# What makes a small protein bind this MarR-family regulator?

What is the target? It is a DNA-binding transcriptional regulator of the MarR family, from Burkholderiales; the sequence shown may be one domain of it. MarR-family proteins typically bind DNA as dimers and switch genes on or off.

Target sequence: MTSSTSSAASPVCTCFMVRSLSRKISQLYDDTLAPSGLRGTQFSLLVQARNAPDGPPTVSALAEQLHTDRTTMTRNLRTLQQAGFIDLVPGADARSRCVVVTPEGRARIREAAALWRQAQLRVRELCGSEQIGALESLVLGMLPVLETATQESAE

Where does the binder sit? It sits on a mostly helical surface. One part is greasy, with Phe43, Val47, Trp116, Leu140, Leu143 and Pro144. Around it lie charged and polar residues: Arg50, Asn51, Arg117, Arg124, Glu136, Ser137 and Glu147, with His67 on a loop.

What is the binder? It is a 69-residue minibinder with three helices, and it touches the target through helix 1, the loop after it, the start of helix 2 and helix 3.

Starting design: MSEEIREELKEVIKIIKKYAGMPFEPEEEEKLEKLMEEAVKEAENPKEVFEIVVKVYQKFSEEWLRRPQ

Predicted complex (target, then binder):
Amino acid sequence: MTSSTSSAASPVCTCFMVRSLSRKISQLYDDTLAPSGLRGTQFSLLVQARNAPDGPPTVSALAEQLHTDRTTMTRNLRTLQQAGFIDLVPGADARSRCVVVTPEGRARIREAAALWRQAQLRVRELCGSEQIGALESLVLGMLPVLETATQESAE
Amino acid sequence: MSEEIREELKEVIKIIKKYAGMPFEPEEEEKLEKLMEEAVKEAENPKEVFEIVVKVYQKFSEEWLRRPQ
């Protein structure tokens, strides 16, 4: 029987490390946001819809801004509509719909933002403010480079 | 400020809006962008813009985290 020396092959790689960190941070935020009834992605959706510069955004514009597919976006919007946090209204053309954040949705954003602030402070407490700041700078620096490289390959 | 710095500022602001994810109110976002514009007046070349803007963003975010609720 061959030995399990294959256990010496650790799956330590950049992608695995980043994904592992992302999962842990996301779990902390979702757990902290839980009293609001929102997951982190739903909170981000509400904030982006509230902050859209030219009035209520279309579903397609929101999906693009949040880097999510249309099917996932539609499901999240249905959930938020059923909760009373958004209304879907007709857009400029017959097939587009716009997302309007309701007064109850705006109130929920404020409540969730307070919890989100706690999550931000907790991550800084656990990992160190300087280390978290450095991580943020690295991520913001790397994402445009990777996005540009992906775009050049597709051309 | 030079055209190259102005263009880089626009790109860095776009990156921050796309990826940073802070739940600022629209009024706070406007204030932040004005601070970024003011800060890059110190830049001598476009390569300095990213660091300057990210530092402004992080300082603004830190102050926001400490505001009375």

How is each swap judged? It is made on the best design so far, the parent, and compared with it. Structures and verdicts alike are computed from modelled interfaces; nothing here is measured.

## 1. Lys18 and Phe50

How would you classify the effect on affinity of arginine in place of Lys18 together with glycine in place of Phe50: enhancing, neutral or detrimental?

Detrimental, by prediction, so the parent stays. In the parent, Lys18 on helix 1 lies against target His67 and forms a salt bridge with Glu147. Arginine keeps both. Phe50 on helix 3 covers Leu140 and Gly141, and glycine, with no side chain, touches nothing. The lost greasy contact is the likelier cause, though the pair is not separated.

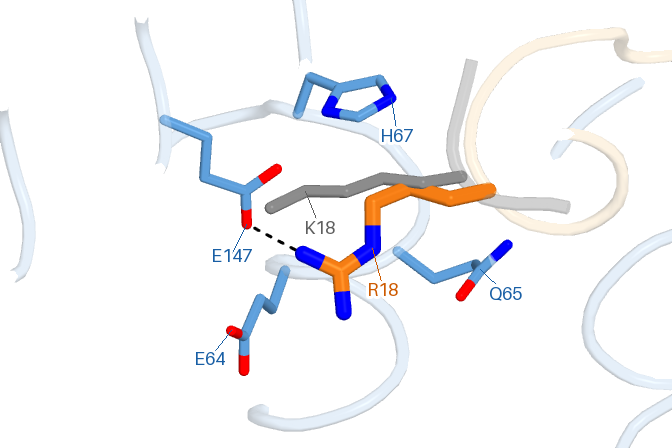
Arginine in place of binder Lys18, with the old side chain gray, the new one orange and target residues Glu64, Gln65, His67 and Glu147 blue. These views use one predicted model apiece and draw its polar contacts as dashes; the text counts only contacts that most of the models share.

## 2. Glu25 and Gln58

Suppose aspartate replaces Glu25 and methionine replaces Gln58. Is binding predicted to drop?

Yes, it is predicted to drop, and neither swap is kept. Glu25, in the loop, pairs with target Arg50; the shorter aspartate only grazes Arg50 and Asn51. Gln58 on helix 3 hydrogen-bonds to the backbone of Gly133 and to Glu136 and Ser137. Methionine merely rests on Glu136, and nearby Val54 loses Ser137. A greasy side chain probably cannot replace those polar bonds, but the round doesn't divide the blame.

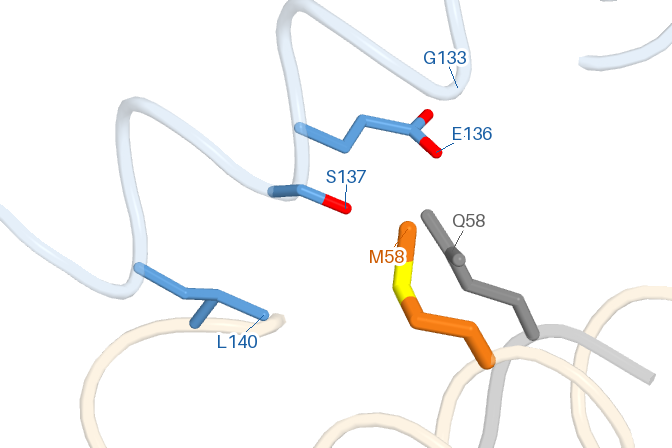
Methionine in place of binder Gln58, near target residues Gly133, Glu136, Ser137 and Leu140.

## 3. Glu29

Rank alanine in place of Glu29 against the parent: which is expected to bind more strongly?

Neither; the two look equivalent in the prediction, and the parent is retained. Glu29 on helix 2 hydrogen-bonds to target Asn51, and alanine makes no steady contact. That bond seems to contribute little here.

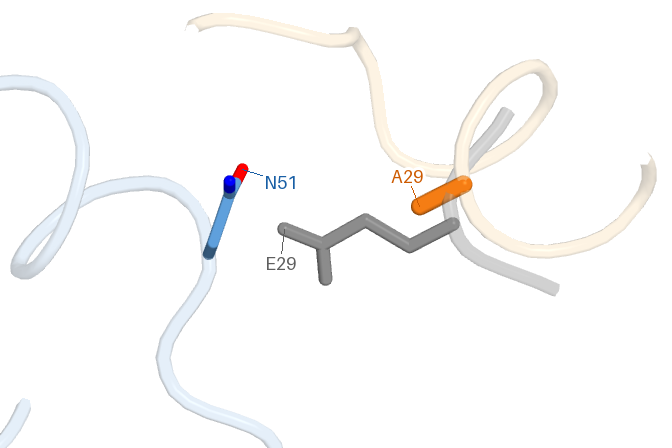
Alanine in place of binder Glu29, near target residue Asn51.

## 4. Tyr19 and Phe24

Is the variant with arginine in place of Tyr19 and leucine in place of Phe24 a stronger or weaker binder than the parent?

Weaker, according to the model, so both swaps are dropped. Tyr19 on helix 1 covers target Leu143 and hydrogen-bonds to Glu147. Arginine shifts to Leu140 and gives up both. Leucine at 24 keeps the hydrogen bonds to Arg50 and Asn51, which come from the binder's backbone. Neighboring Pro23 gains Ala113 but loses its own backbone bond to Arg50. The loss of the aromatic ring at 19 is a plausible reason, not an isolated one.

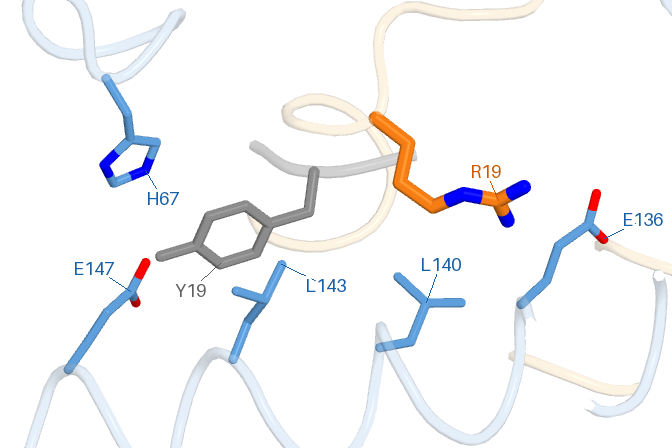
Arginine in place of binder Tyr19, near target residues His67, Glu136, Leu140, Leu143 and Glu147.

## 5. Val54 and Gln58

How does phenylalanine in place of Val54, combined with threonine in place of Gln58, affect predicted affinity: enhancing, neutral or detrimental?

Detrimental, in the prediction; the parent is unchanged. Val54 on helix 3 touches target Ser137 and Leu140, while phenylalanine keeps only Leu140. Threonine, shorter than glutamine, loses every hydrogen bond to Gly133, Glu136 and Ser137. Contacts from Pro23, Phe50 and Leu65 also thin out. The missing polar bonds are a likely factor, but the larger residue at 54 may share the blame.

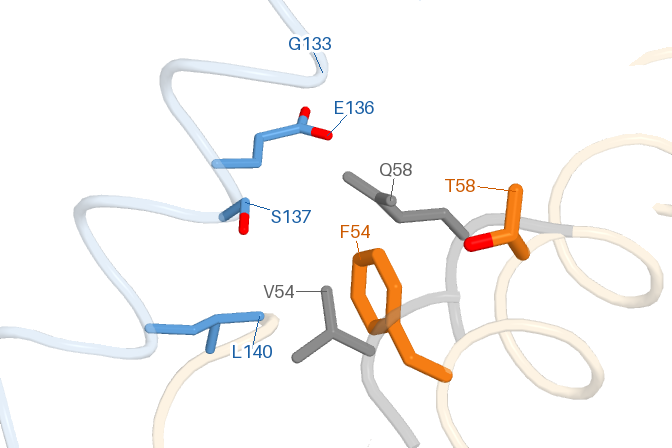
Phenylalanine in place of binder Val54 and threonine in place of Gln58, near target residues Gly133, Glu136, Ser137 and Leu140.

## 6. Gln58

Put asparagine in place of Gln58, and change nothing else. Should binding to the target drop?

Yes, a drop is predicted, and glutamine stays. Asparagine carries the same amide group on a shorter side chain, yet it makes no steady contact with Gly133, Glu136 or Ser137. Val54 also loses Ser137 and Leu140, and Phe50 loses Gly141. Being a single swap, this round does isolate the position: reach, not just polarity, appears to matter.

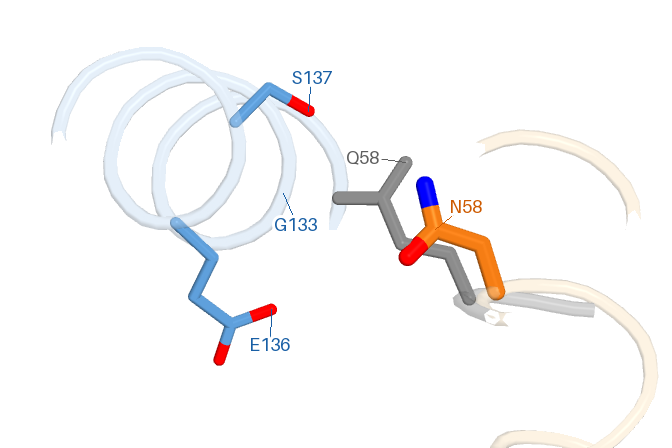
Asparagine in place of binder Gln58, near target residues Gly133, Glu136 and Ser137.

## 7. Pro26 and Phe50

Which is predicted to bind more strongly: the parent, or the variant with glutamine in place of Pro26 and valine in place of Phe50?

The parent, so it carries on unchanged. Pro26, at the start of helix 2, rests on target Asn51, whereas glutamine makes no steady contact. Valine at 50 loses Leu140 and just grazes Gly141. Ile15 picks up Glu147, while Leu65 lets go of Leu121. Valine is probably too small to fill phenylalanine's place, though the glutamine may also cost something.

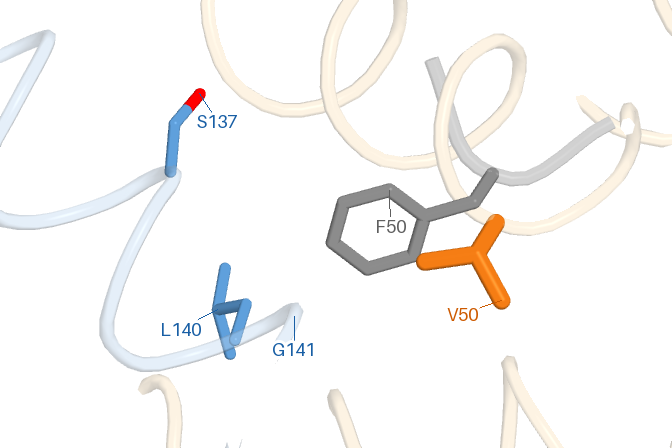
Valine in place of binder Phe50, near target residues Ser137, Leu140 and Gly141.

## 8. Glu25 and Trp64

Does the variant with aspartate in place of Glu25 and tyrosine in place of Trp64 bind more strongly or more weakly than the parent?

Neither; it is predicted to be about on par, and the parent remains. Aspartate again loses the salt bridge to target Arg50. Tyrosine, still aromatic, stays against Trp116 and Arg117 on helix 3, although the backbone hydrogen bond to Arg117 disappears and Gln69 no longer touches that residue. Keeping an aromatic ring at 64 may be what limits the damage.

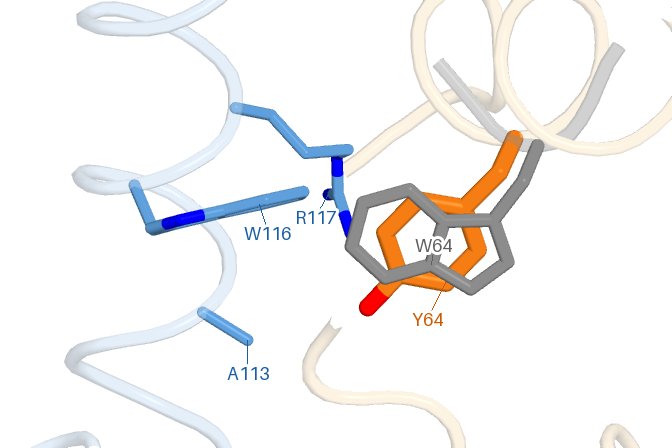
Tyrosine in place of binder Trp64, near target residues Ala113, Trp116 and Arg117.

## 9. Phe50 and Leu65

Classify leucine in place of Phe50 with methionine in place of Leu65: enhancing, neutral or detrimental for affinity?

Neutral, as predicted, and the parent stays in place. Leucine at 50 holds Gly141 but not Leu140. Methionine at 65, on helix 3, keeps target Gln120, Leu121 and Arg124 and gives up Arg117, which Gln69 also leaves. Both replacements are greasy and fairly large, which may be why the pair is tolerated.

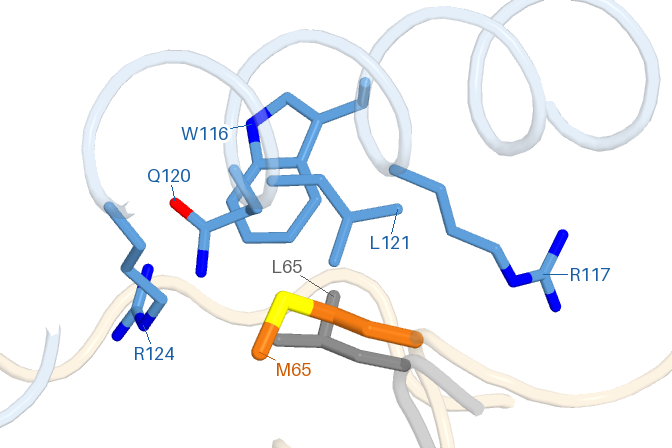
Methionine in place of binder Leu65, near target residues Trp116, Arg117, Gln120, Leu121 and Arg124.

## 10. Lys18 and Gln58

Imagine asparagine in place of Lys18 and tyrosine in place of Gln58. Is binding expected to drop?

Yes, and by a large margin in the prediction; both swaps are discarded. Asparagine has no charge to pair with target Glu147 and only brushes Gln65 and His67. Tyrosine loses the hydrogen bonds to Gly133, Glu136 and Ser137, merely grazing Arg124 and Gly133. Pro23 and Val54 lose contacts too. Two polar anchors go at once, so their separate costs can't be read.

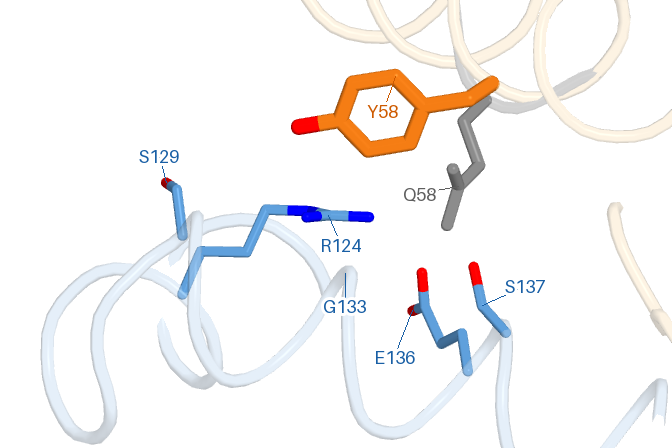
Tyrosine in place of binder Gln58, near target residues Arg124, Ser129, Gly133, Glu136 and Ser137.

## 11. Tyr19

Rank phenylalanine in place of Tyr19 against the parent. Which one binds the target more strongly?

Neither, by prediction; they look equivalent, and tyrosine is retained. Phenylalanine loses the hydrogen bond to target Glu147 but keeps Leu143 and adds Pro144. The two side chains differ only by a hydroxyl, so the aromatic ring seems to do most of the work.

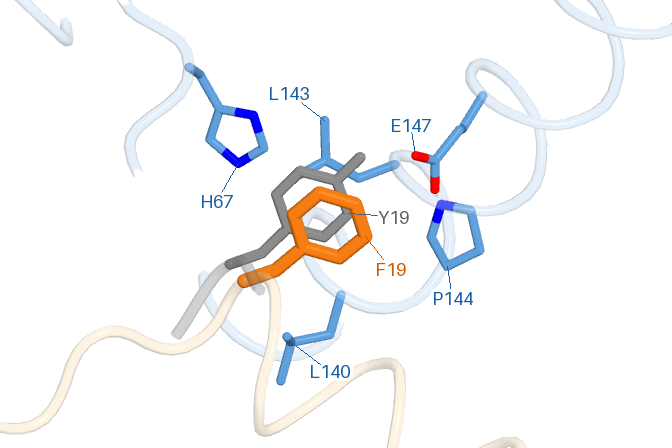
Phenylalanine in place of binder Tyr19, near target residues His67, Leu140, Leu143, Pro144 and Glu147.

## 12. Ile15 and Lys31

Would threonine in place of Ile15, alongside glutamate in place of Lys31, make a stronger or weaker binder than the parent?

Stronger, the model predicts, so both swaps enter the new parent. Ile15 on helix 1 touches target Pro144; threonine touches Pro144 and Leu140. Position 31 on helix 2 has no steady contact before or after. The added Leu140 contact may help, but the swaps are not separated and the contacts explain only part of the gain.

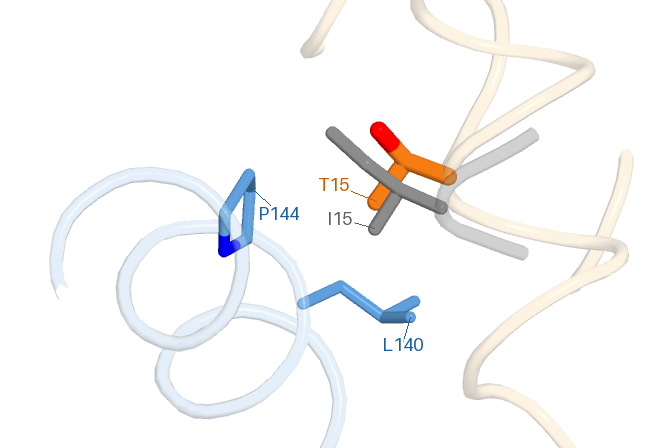
Threonine in place of binder Ile15, near target residues Leu140 and Pro144.

## 13. Ala20

What does tyrosine in place of Ala20 do to predicted affinity: enhance it, leave it neutral or harm it?

It is detrimental, and strongly so in the prediction; alanine stays. Ala20, at the end of helix 1, only brushes target Leu140. Tyrosine presses on Leu140 properly, yet Gln58 loses its hydrogen bond to Glu136. A bulky ring may crowd this spot, so a new greasy contact is no guarantee of a gain.

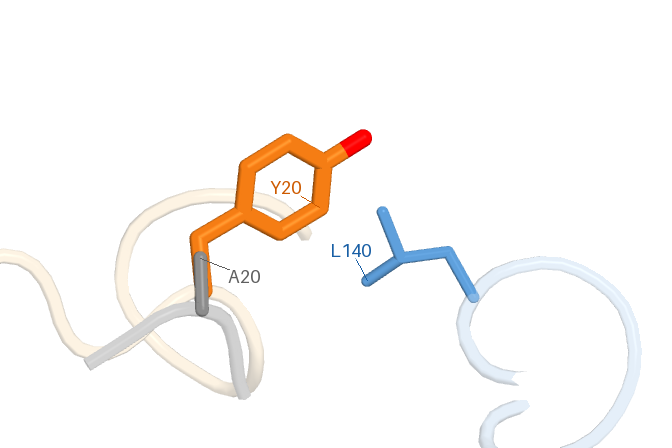
Tyrosine in place of binder Ala20, near target residue Leu140.

## 14. Tyr19

Now let glutamine stand in place of Tyr19. Is a drop in binding predicted?

Yes, a large one, and the parent keeps its tyrosine. In this parent, Tyr19 lies against target His67, Leu143 and Pro144 and hydrogen-bonds to Glu147. Glutamine retains that bond and Leu143 but loses His67 and Pro144. With the hydrogen bond intact, the missing aromatic surface is the likelier cause.

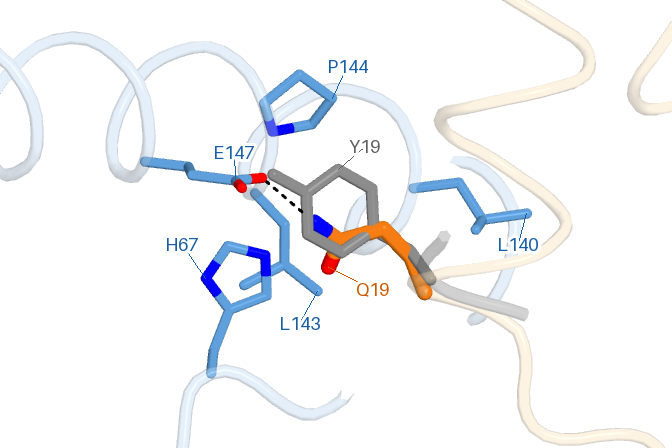
Glutamine in place of binder Tyr19, near target residues His67, Leu140, Leu143, Pro144 and Glu147.

## 15. Leu65

Between the parent and the variant with isoleucine in place of Leu65, which is expected to bind more strongly?

The variant, by prediction, and isoleucine joins the parent. It keeps target Gln120, Leu121 and Arg124 while leaving Arg117. Nearby, Glu62 now lies against Arg124 and Arg66 against Leu121. Isoleucine is just as greasy as leucine but shaped differently, which perhaps lets its neighbors settle closer.

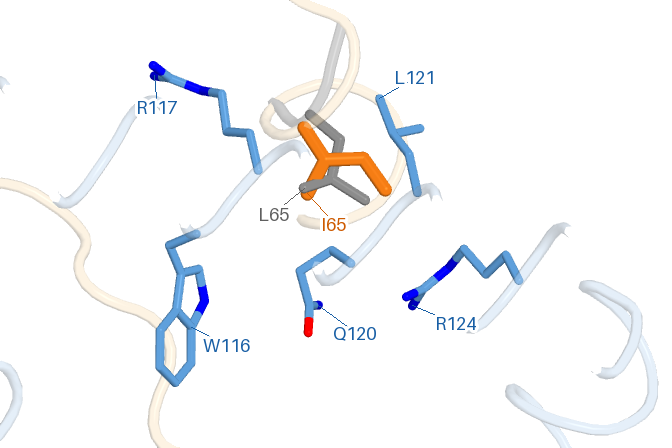
Isoleucine in place of binder Leu65, near target residues Trp116, Arg117, Gln120, Leu121 and Arg124.

## 16. Phe50

Is the variant with asparagine in place of Phe50 stronger or weaker than the parent?

Much weaker, in the prediction, so phenylalanine remains. It covers target Leu140 and Gly141, and asparagine makes no steady contact with either. A small polar side chain is probably a poor match for this greasy patch, and here the swap stands alone.

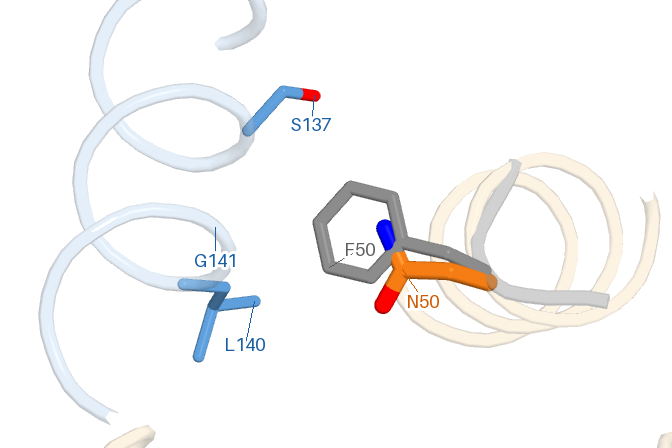
Asparagine in place of binder Phe50, near target residues Ser137, Leu140 and Gly141.

## 17. Glu25 and Phe50

Classify arginine in place of Glu25 plus leucine in place of Phe50: enhancing, neutral or detrimental?

Detrimental, with a large predicted loss; the parent is kept. Arginine puts a positive charge close to target Arg50 where a salt bridge used to be. Leucine loses Leu140 and only grazes Gly141, while Lys18 gains a backbone hydrogen bond to His67. Like charges repel, which probably contributes, but the leucine could add to the loss.

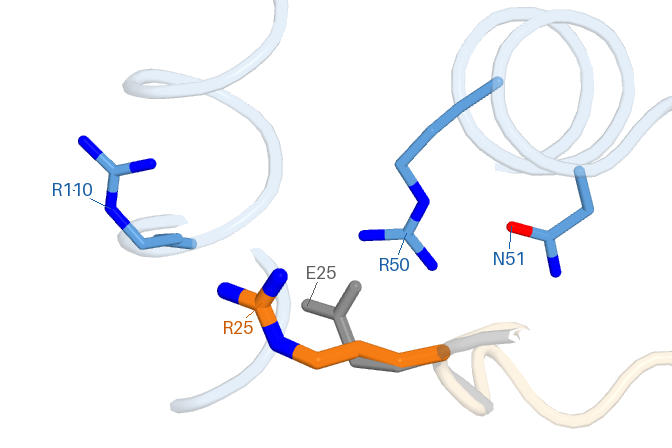
Arginine in place of binder Glu25, near target residues Arg50, Asn51 and Arg110.

## 18. Glu7 and Ala20

With lysine in place of Glu7 and serine in place of Ala20, is binding predicted to drop?

No, it is predicted to stay level, and the parent goes on as it was. Position 7 on helix 1 has no steady contact before or after. Serine loses only alanine's faint touch on target Leu140. It is nearly as small as alanine, which fits the lack of effect.

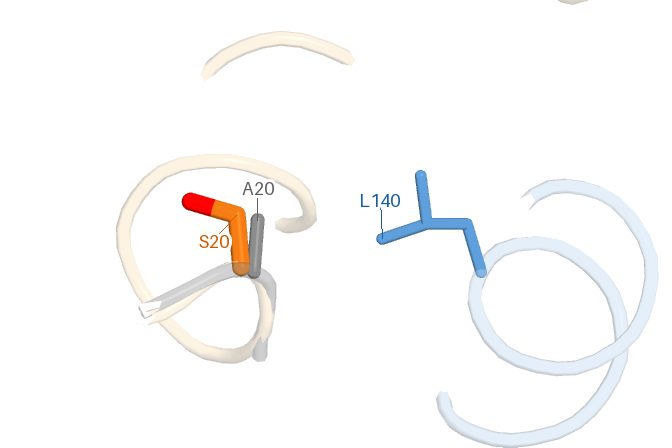
Serine in place of binder Ala20, near target residue Leu140.

## 19. Met22 and Pro26

Rank alanine in place of Met22 with valine in place of Pro26 against the parent: which is the stronger binder?

The variant is, in the prediction, and both swaps are taken up. Met22 in the loop only grazes target Trp116 and Gln120, whereas alanine sits firmly against Trp116. Valine keeps Pro26's contact with Asn51. Ile65 also gains Trp116, perhaps because the smaller alanine leaves it room. How much each swap adds is unknown.

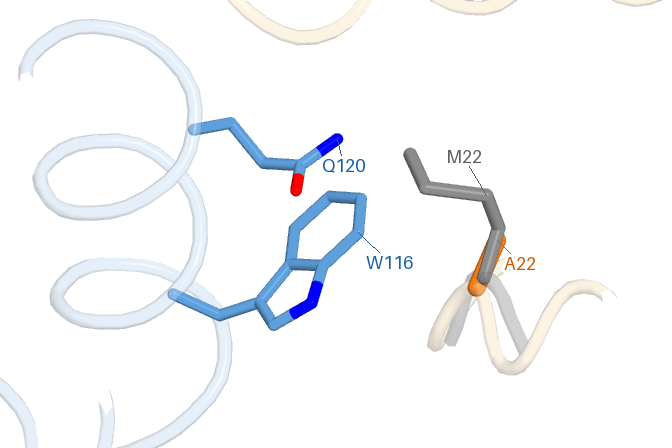
Alanine in place of binder Met22, near target residues Trp116 and Gln120.

## Which design comes out best?

The best is the parent after that swap pair, with Thr15, Ala22, Val26, Glu31 and Ile65. It is predicted to bind far more strongly than the starting design.

Final design: MSEEIREELKEVIKTIKKYAGAPFEVEEEEELEKLMEEAVKEAENPKEVFEIVVKVYQKFSEEWIRRPQ

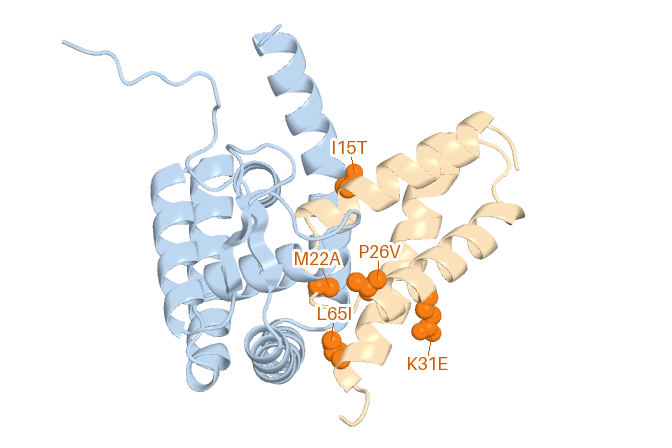
The whole final complex, target pale blue and binder pale orange, with side chains that differ from the start shown as orange spheres.

## What does this target want from a binder?

Which positions carry the interface? The predictions point most clearly to 19, 50 and 58, where single swaps cost binding. Position 19 favors an aromatic ring against Leu143: phenylalanine holds level, but glutamine fails badly. Position 50 favors phenylalanine over Leu140 and Gly141; asparagine alone is very costly, and leucine gives mixed results in pairs. Position 58 favors glutamine, long and polar enough to reach Gly133 and Glu136; none of its four replacements holds up, though only asparagine is tested alone.

What suits the rest? Position 65 favors a greasy side chain, with isoleucine ahead of leucine. Tyrosine seems tolerable for tryptophan at 64. Threonine at 15, and alanine at 22 with valine at 26, appear in winning pairs, so their individual worth is uncertain. A positive charge at 18 makes sense beside Glu147, and a negative one at 25 beside Arg50, but neither is tested alone.

What should be avoided? The predictions disfavor bulk at 20, small or polar residues at 50, and probably a positive charge at 25. Losing the hydrogen bond from 29 to Asn51 costs little, a reminder that not every visible contact matters equally.